User: Which surface does this nanobody cover on its target, a NIPSNAP domain-containing protein from Lactobacillaceae?

Target: MKQLRIYTLKDQAAAHEYLENHWTKHLVSLPKFGIHVEKVFGENNPSGNCRVFALVSSSQDNLHELNAKYMQSDAFKDDMQGFDMTKIVSVEDVDLFPGENISNLF

Starting nanobody: EVQLVESGGGLVQPGGSLTLSCAASGSAISDYAVAWYRQAPGKKRELVAGISEGGSTNYMDSVKGRFTISRDNAKNSVYLQMNSLRAEDTAVYYCAAKKWDPSFTNYWGQGTLVTVSS

Co-folded model of the target and the binder:
């Protein structure tokens, strides 16, 4: 199962903080919950809201349940310590399917 | 389950001031980060100001220096002081209590209308 997570942050400074200080910790913690992080990107450029995109996967068909277990854990609390959650404007998840003929290479 | 009620909206002239209130019940507001959002007709809801559980504040650029978010945990309330109001501040204002849970739950109020017009 593959998923794109979209975190809308209030501005570029908040997105930079989230990427450098908190997503680096998520990279260590998420695999312990069966969630593979394939790539994380920051939105290049606007002067307004700034998005962080995380491409994640699992061999299991229950990514939402795995994430729920992670977010209830002490690992999540530790990973997010010091981050002001009001800097997160919204969060959305997009479930993905592989593109036709794209997956034949990997 | 926290419930929120906004109040203090109304009609005000450009350059005027309003204080919005967000009264919480059912839970202590001290357990939540709180943010004010606004939505003008035909526009997406946008974050205006936020205050963390610990009292750290943040603002959208267009309201910095004009708006002040504050909390009074003893009164179970959060406030938005809005000064130097402009026509573009016209919107329905919502408060949201934010919780670190698996759903990133926002608990929304019903909103209060602010109209800035001569």
């Amino acid at each position: 199962m593959k998923q794109l997570r979209i975190y809308t942050l209030k501005d570029q400074a908040a997105a930079h903080e989230y990427l450098e200080n908190h997503w680096t910790k998520h990279l260590v913690s998420l695999p312990k919950f069966g969630i593979h992080v394939e790539k994380v990107f920051g939105e290049n450029n606007p002067s307004g809201n700034c998005r962080v995109f995380a491409l994640v996967s699992s061999s299991q068909d229950n990514l939402h349940e795995l994430n729920a277990k992670y977010m209830q854990s002490d690992a999540f609390k530790d990973d997010m310590q010091g981050f002001d959650m009001t800097k997160i404007v919204s969060v959305e998840d997009v479930d993905l399917f592989p593109g036709e003929n794209i997956s034949n290479l990997f | 389950e926290v419930q929120l009620v906004e109040s203090g909206g109304g009609l005000v002239q450009p350059g005027g001031s309003l204080t919005l209130s967000c009264a919480a019940s059912g839970s202590a507001i001290s357990d939540y980060a709180v943010a004010w959002y606004r939505q003008a007709p035909g526009k997406k809801r946008e974050l205006v100001a936020g205050i963390s559980e610990g009292g750290s504040t943040n603002y959208m650029d267009s309201v910095k220096g004009r708006f002040t978010i504050s909390r009074d945990n003893a009164k179970n309330s959060v406030y938005l002081q809005m000064n130097s109001l402009r026509a573009e501040d016209t919107a329905v204002y919502y408060c949201a209590a934010k919780k670190w849970d698996p759903s990133f739950t926002n608990y929304w109020g019903q909103g209060t209308l602010v109209t800035v017009s001569s």

Model: It covers a hydrophobic patch, formed by target M71, F76, M80, M85 and I88, along with the neighbouring strand from V89 to V91 and a polar rim around K10, D84 and T86. The nanobody's CDR3 lies over the patch, its framework meets the strand, and CDR2 reaches the rim. Numbering is sequential along each chain and follows no antibody scheme. All structures and outcomes here are computational predictions, not experimental measurements.

User: With the start as the current lead, would a variant carrying S56V and W100F be preferred for engaging the target?

Model: No, the lead is predicted to bind far better. Its W100 rests against target F76, M80, M85 and I88, while S56 only grazes target D84. The variant cannot be placed reliably. A smaller ring may underfill the patch, although the paired swaps leave the cause open.

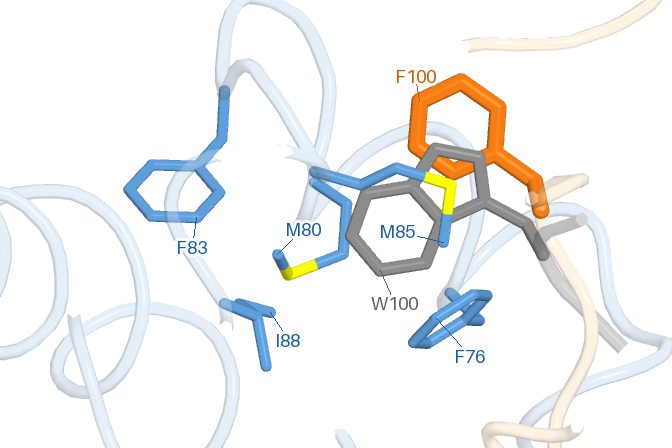
W100F overlaid on the earlier design's pose, with the old side chain gray, the new one orange, and target F76, M80, F83, M85 and I88 blue. The close-ups each come from a single predicted structure, whose polar contacts are dashed; the text goes by what most predictions agree on, which may be fewer bonds.

User: Do W100Y and F104K together raise binding?

Model: They don't; predicted binding drops sharply. No dependable pose emerges. Tyrosine is smaller and more polar than W100, and lysine puts a charge where F104 meets target M71 and V91. Either could be a poor match for this greasy surface.

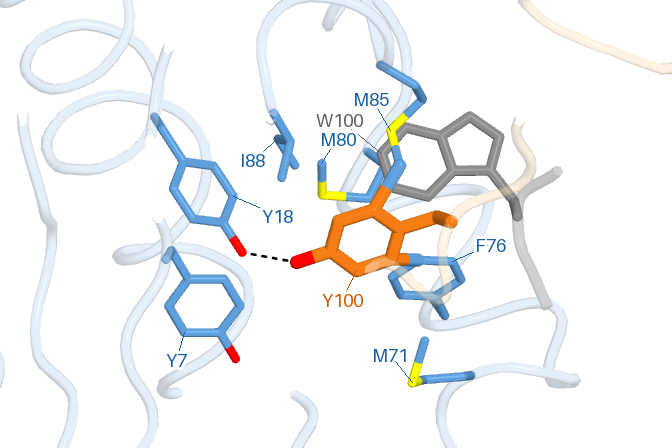
W100Y among target Y7, Y18, M71, F76, M80, M85 and I88.

User: Does A33G with P102E retain, exceed or fall short of the lead's binding?

Model: It roughly retains it in the prediction, so the lead stays. Binder P102 lies against target A68 and Q72. E102 instead contacts N67 and M71 and forms a salt bridge and a backbone hydrogen bond with target R5, but it also approaches the negative D93. In CDR1, glycine gives up most of alanine's contact with target M85. These gains and costs may cancel.

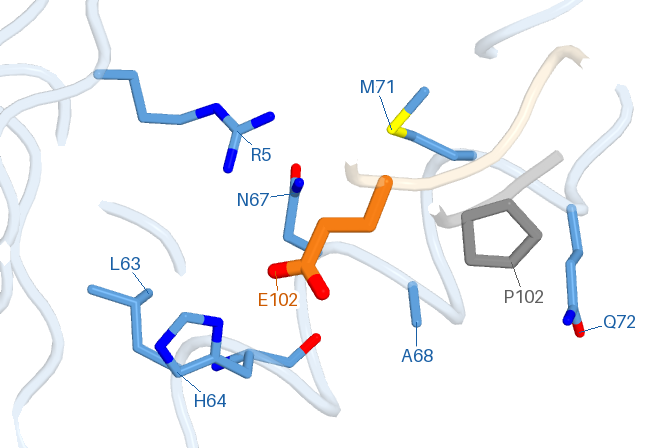
P102E with target R5, N67, A68, M71 and Q72.

User: Would D101G with N106Q be preferred over the lead?

Model: Yes, it is predicted to bind far better and becomes the current lead. Binder N106 has no lasting contact, whereas the longer glutamine reaches the backbone of target V89 with a hydrogen bond. Position 101 only skims the target before and after, but glycine may let CDR3 settle differently: target M71 now meets binder W100 in place of F104. Binder L47 also gains contact with target K10, and N58 with target K87. This trial cannot divide the credit between the swaps.

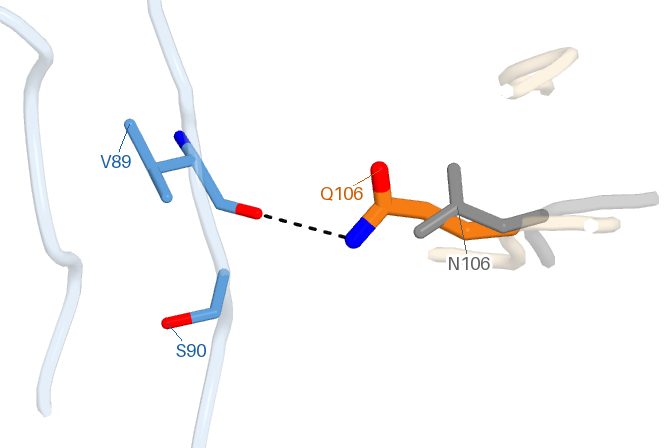
N106Q beside target V89 and S90.

User: Say whether K98R raises binding.

Model: It doesn't; modelled binding is much lower. In CDR3, K98 lies along target M85 and T86 and hydrogen bonds to the I88 backbone. Arginine keeps that bond and adds one to the M85 backbone, but loses the T86 contact. Its broad, flat tip may fit less well despite the extra bond.

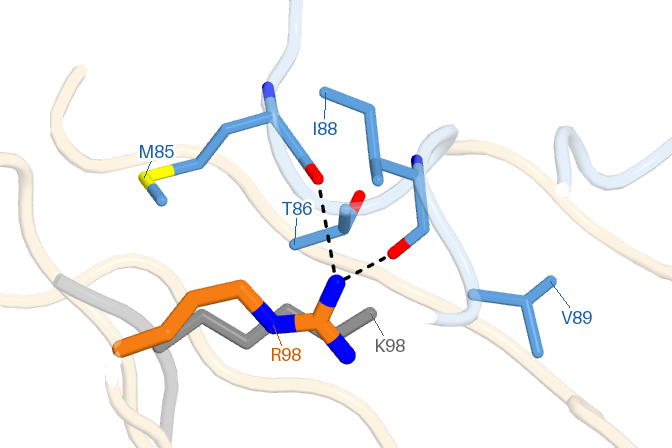
K98R with target M85, T86, I88 and V89.

User: Does I51V retain, exceed or fall short of the lead's binding?

Model: It retains about the same predicted binding, and the lead is unchanged. Both side chains at this CDR2 position merely brush target T86, so trimming one carbon probably changes little at the interface.

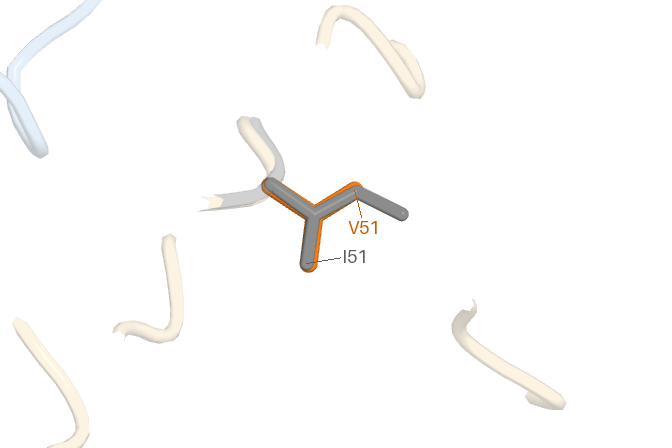
I51V, with no target residue near enough to be drawn.

User: Would Y59K with G101D be preferred?

Model: No, the lead is expected to bind far better. In CDR2, Y59 hydrogen bonds through its backbone to target K10, so a lysine there could bring like charges together. G101D restores aspartate near target M71 and may restrict the loop. Without a trustworthy pose, neither explanation is established.

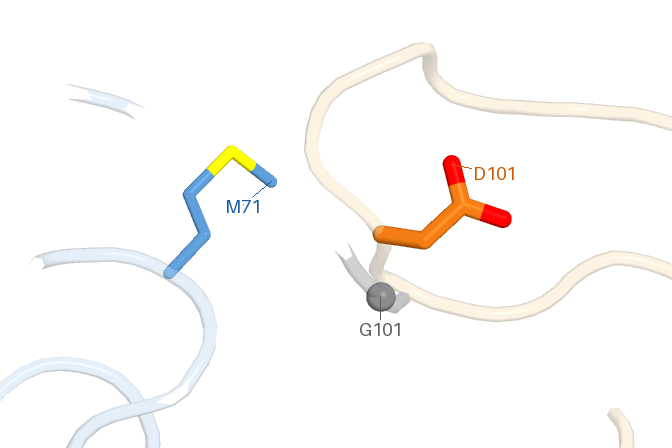
G101D near target M71.

User: Do G101S and S103K raise binding?

Model: They don't; they lower it in the prediction. Both CDR3 positions sit at the fringe of target M71. S101 stays there, while K103 faintly contacts target H64 and V91. Binder K98 loses its contact with target T86, and P102 with target Q72, which suggests a shift in the loop.

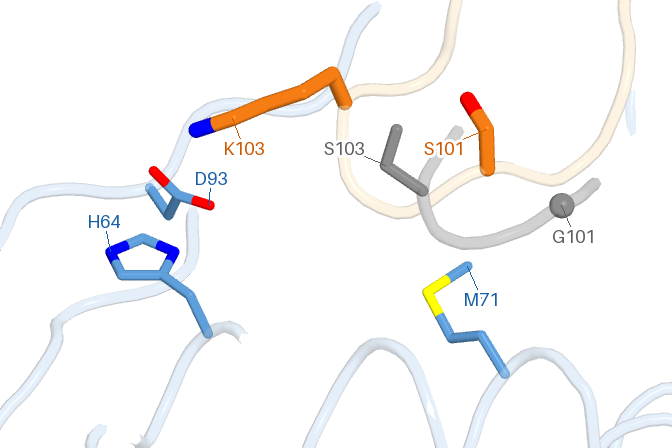
G101S and S103K with target H64, M71 and D93.

User: How does N58Y compare with the lead?

Model: Its predicted binding falls far short. In CDR2, N58 nestles against target K10 and K87 while hydrogen bonding to D84 and T86. The variant has no reliable placement, but a bulky ring would plausibly struggle to reproduce that compact polar network.

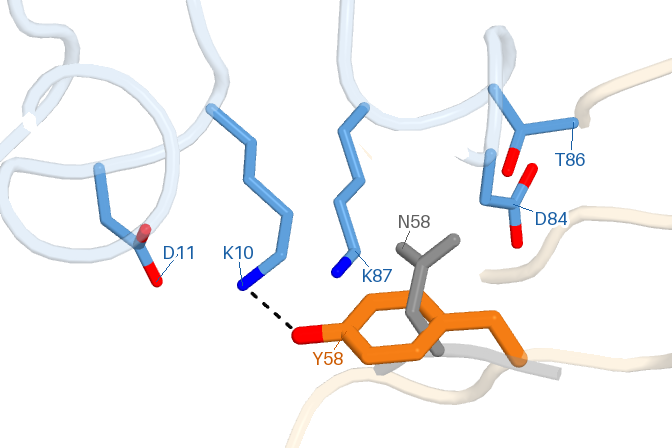
N58Y among target K10, D11, D84, T86 and K87.

User: Would G101S alone be preferred over the lead?

Model: No, the lead is computed to bind far better. Like glycine, serine hardly reaches target M71, but neighbouring binder P102 trades target Q72 for M71. Glycine may permit a backbone turn that side chains disfavor. The loss is larger than with S103K alongside, so that lysine may compensate somewhat, though the contacts don't show how.

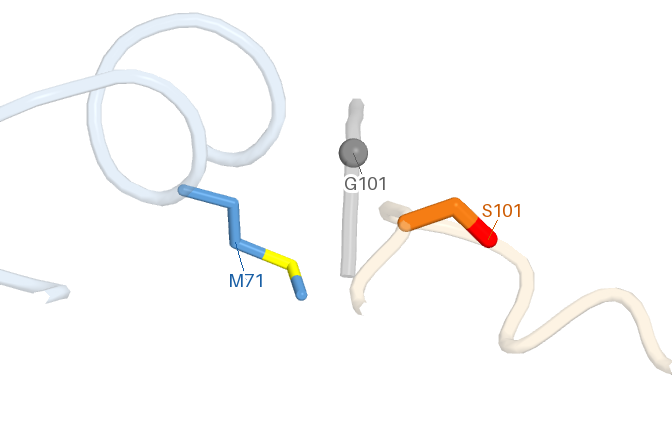
G101S beside target M71.

User: Does P102I with F104V retain, exceed or fall short of the lead's binding?

Model: It falls far short in the prediction, and its pose is uncertain. In the lead, P102 meets target Q72, and F104 spans target M85, I88 and V91. Valine probably cannot cover that area, and isoleucine removes proline's backbone constraint. Either could contribute.

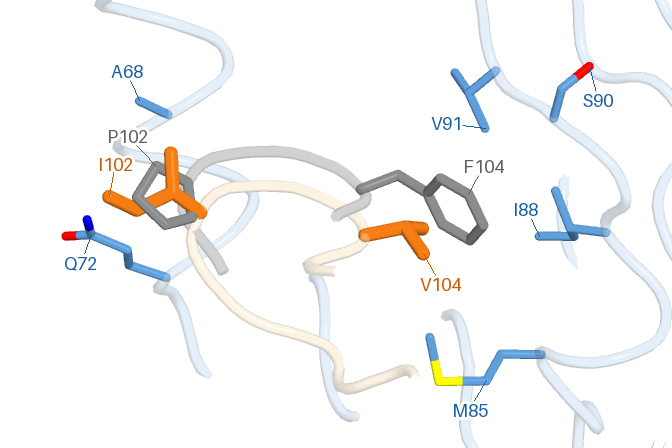
F104V and P102I with target A68, Q72, M85, I88, S90 and V91.

User: Say whether S52T raises binding.

Model: It does in the prediction, and this becomes the current lead, carrying G101 and Q106 forward. In CDR2, serine scarcely reaches target D84, whereas threonine sits against it. The added methyl group probably fills a small gap while keeping the hydroxyl, and that appears to outweigh a lost contact between binder A35 and target T86.

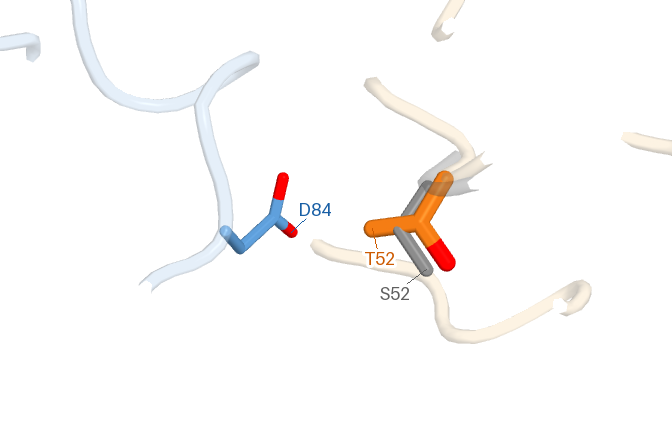
S52T beside target D84.

User: Would G101Y with P102Y be preferred over this lead?

Model: No, predicted binding strongly favors the lead. Its G101 skims target M71 and Q72, and P102 rests on A68 and Q72. The variant cannot be positioned with confidence. Two large rings may crowd this target helix or distort the glycine-proline turn.

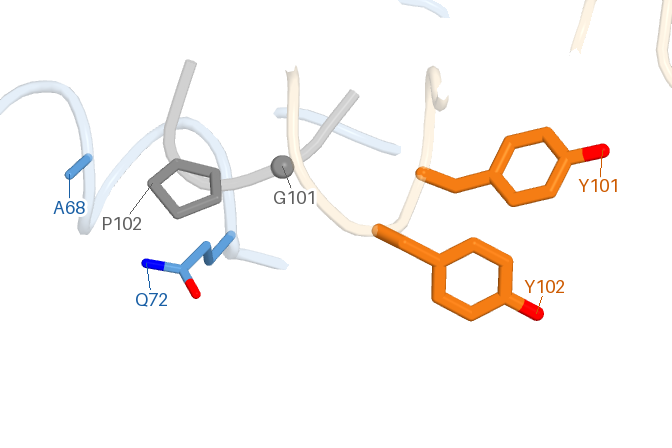
P102Y and G101Y overlaid on the earlier design's pose, with target A68 and Q72.

User: Do V34Q and N58E raise binding?

Model: They don't; computed binding falls steeply. Binder E58 keeps contact with target K10 and K87 and gains a salt bridge to K10. However, it loses asparagine's hydrogen bonds to D84 and T86 and puts a negative charge near D84, which may cost more than the bridge provides. Position 34 in CDR1 only grazes target T86 either way, though glutamine could disturb the nanobody's own packing.

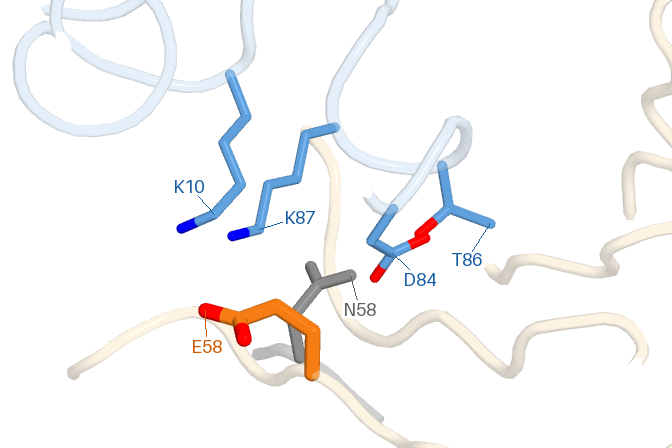
N58E with target K10, D84, T86 and K87.

User: Where does G50R stand against the lead?

Model: It is predicted to fall far short. This CDR2 glycine sits just within reach of target T86. No reliable pose shows where arginine goes, but there is probably too little room for a long, charged side chain.

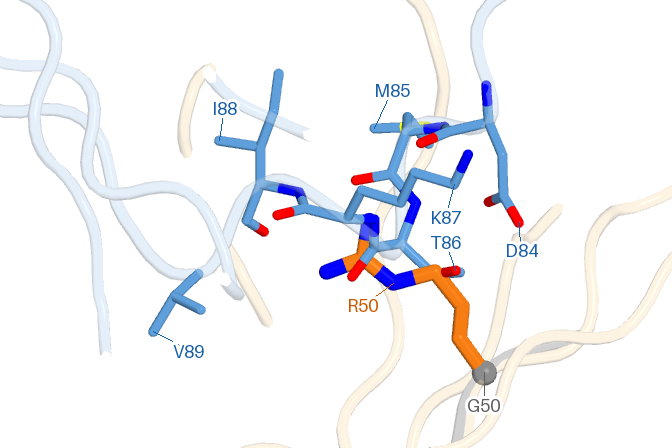
G50R overlaid on the earlier design's pose, with target D84 through V89.

User: Would S103G with F104Y be preferred?

Model: No, the lead is modelled to bind better. Binder Y104 keeps target M85, I88 and V91 and adds a hydrogen bond to the I88 backbone, but loses S90. Framework L47 also loses target V89. Burying a hydroxyl may cost more than its bond returns, or G103, still marginal to target M71, may loosen the loop.

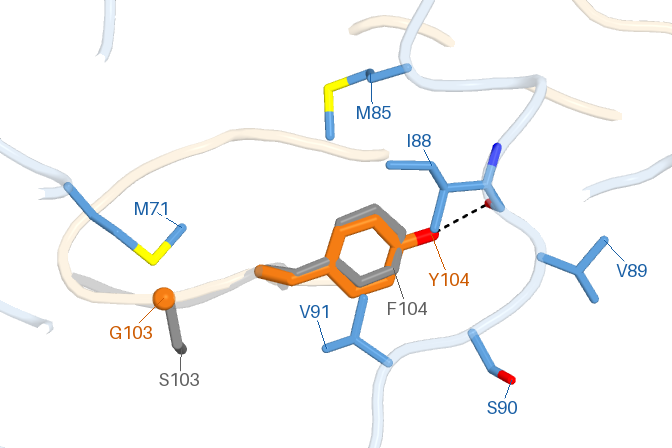
F104Y and S103G with target M71, M85, I88, V89, S90 and V91.

User: Do P102Q and Q106M raise binding?

Model: They don't; expected binding is far lower, with no dependable pose. Methionine's side chain cannot make the hydrogen bond that Q106 gives to the target V89 backbone, and glutamine replaces the rigid proline against target A68 and Q72. Their separate costs are unknown.

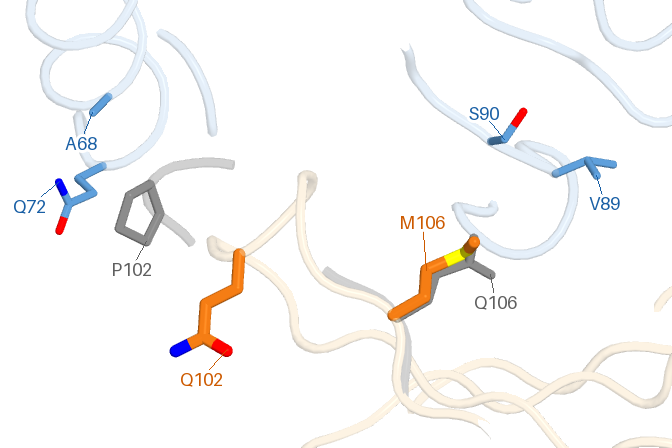
Q106M and P102Q overlaid on the earlier design's pose, with target A68, Q72, V89 and S90.

User: Does T52S with P102D retain, exceed or fall short of the lead's binding?

Model: It falls far short in the prediction. Serine gives up threonine's close contact with target D84, reversing the earlier gain. Binder D102 still meets target A68 and now hydrogen bonds to Q72, but losing proline's rigidity may add to the cost.

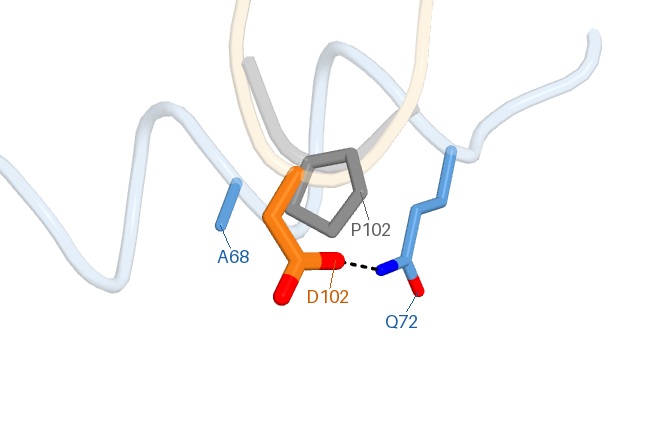
P102D beside target A68 and Q72.

User: Which design ranks best overall?

Model: The one carrying S52T, D101G and N106Q. It is predicted to bind far better than the start, with moderate confidence in the modelled interface.

Final nanobody: EVQLVESGGGLVQPGGSLTLSCAASGSAISDYAVAWYRQAPGKKRELVAGITEGGSTNYMDSVKGRFTISRDNAKNSVYLQMNSLRAEDTAVYYCAAKKWGPSFTQYWGQGTLVTVSS

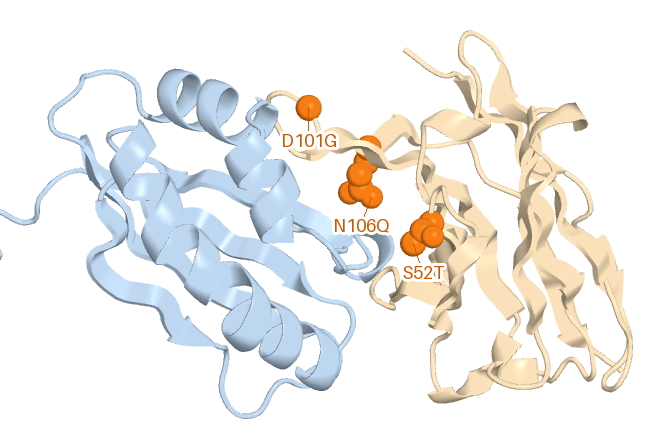
The whole final complex, with the target pale blue, the binder pale orange, and side chains that differ from the start as orange spheres.

User: What does this target want from a binder?

Model: The predictions favor large aromatic side chains over the hydrophobic patch, with binder W100 on target M71, F76, M80, M85 and I88, and F104 extending the cover to S90 and V91. Between them, they favor glycine at 101, followed in the best design by proline against the target helix. Glutamate at 102 breaks even, though only tested with A33G in the starting design.

Along the target's exposed backbone, the favored design uses long hydrogen-bond donors, K98 to target I88 and Q106 to target V89, with framework Y37 and L47 against V89. At the polar rim, the predictions prefer compact, neutral residues in the binder, T52 and N58.

They argue against bulk at binder positions 50 and 58, arginine at 98 and even a small side chain at 101. Smaller or more polar replacements at 100 and 104 also look risky, as does an acid at 58, although those all come paired with other swaps. An added hydrogen bond or salt bridge is no guarantee of better predicted binding when the surrounding fit is disturbed.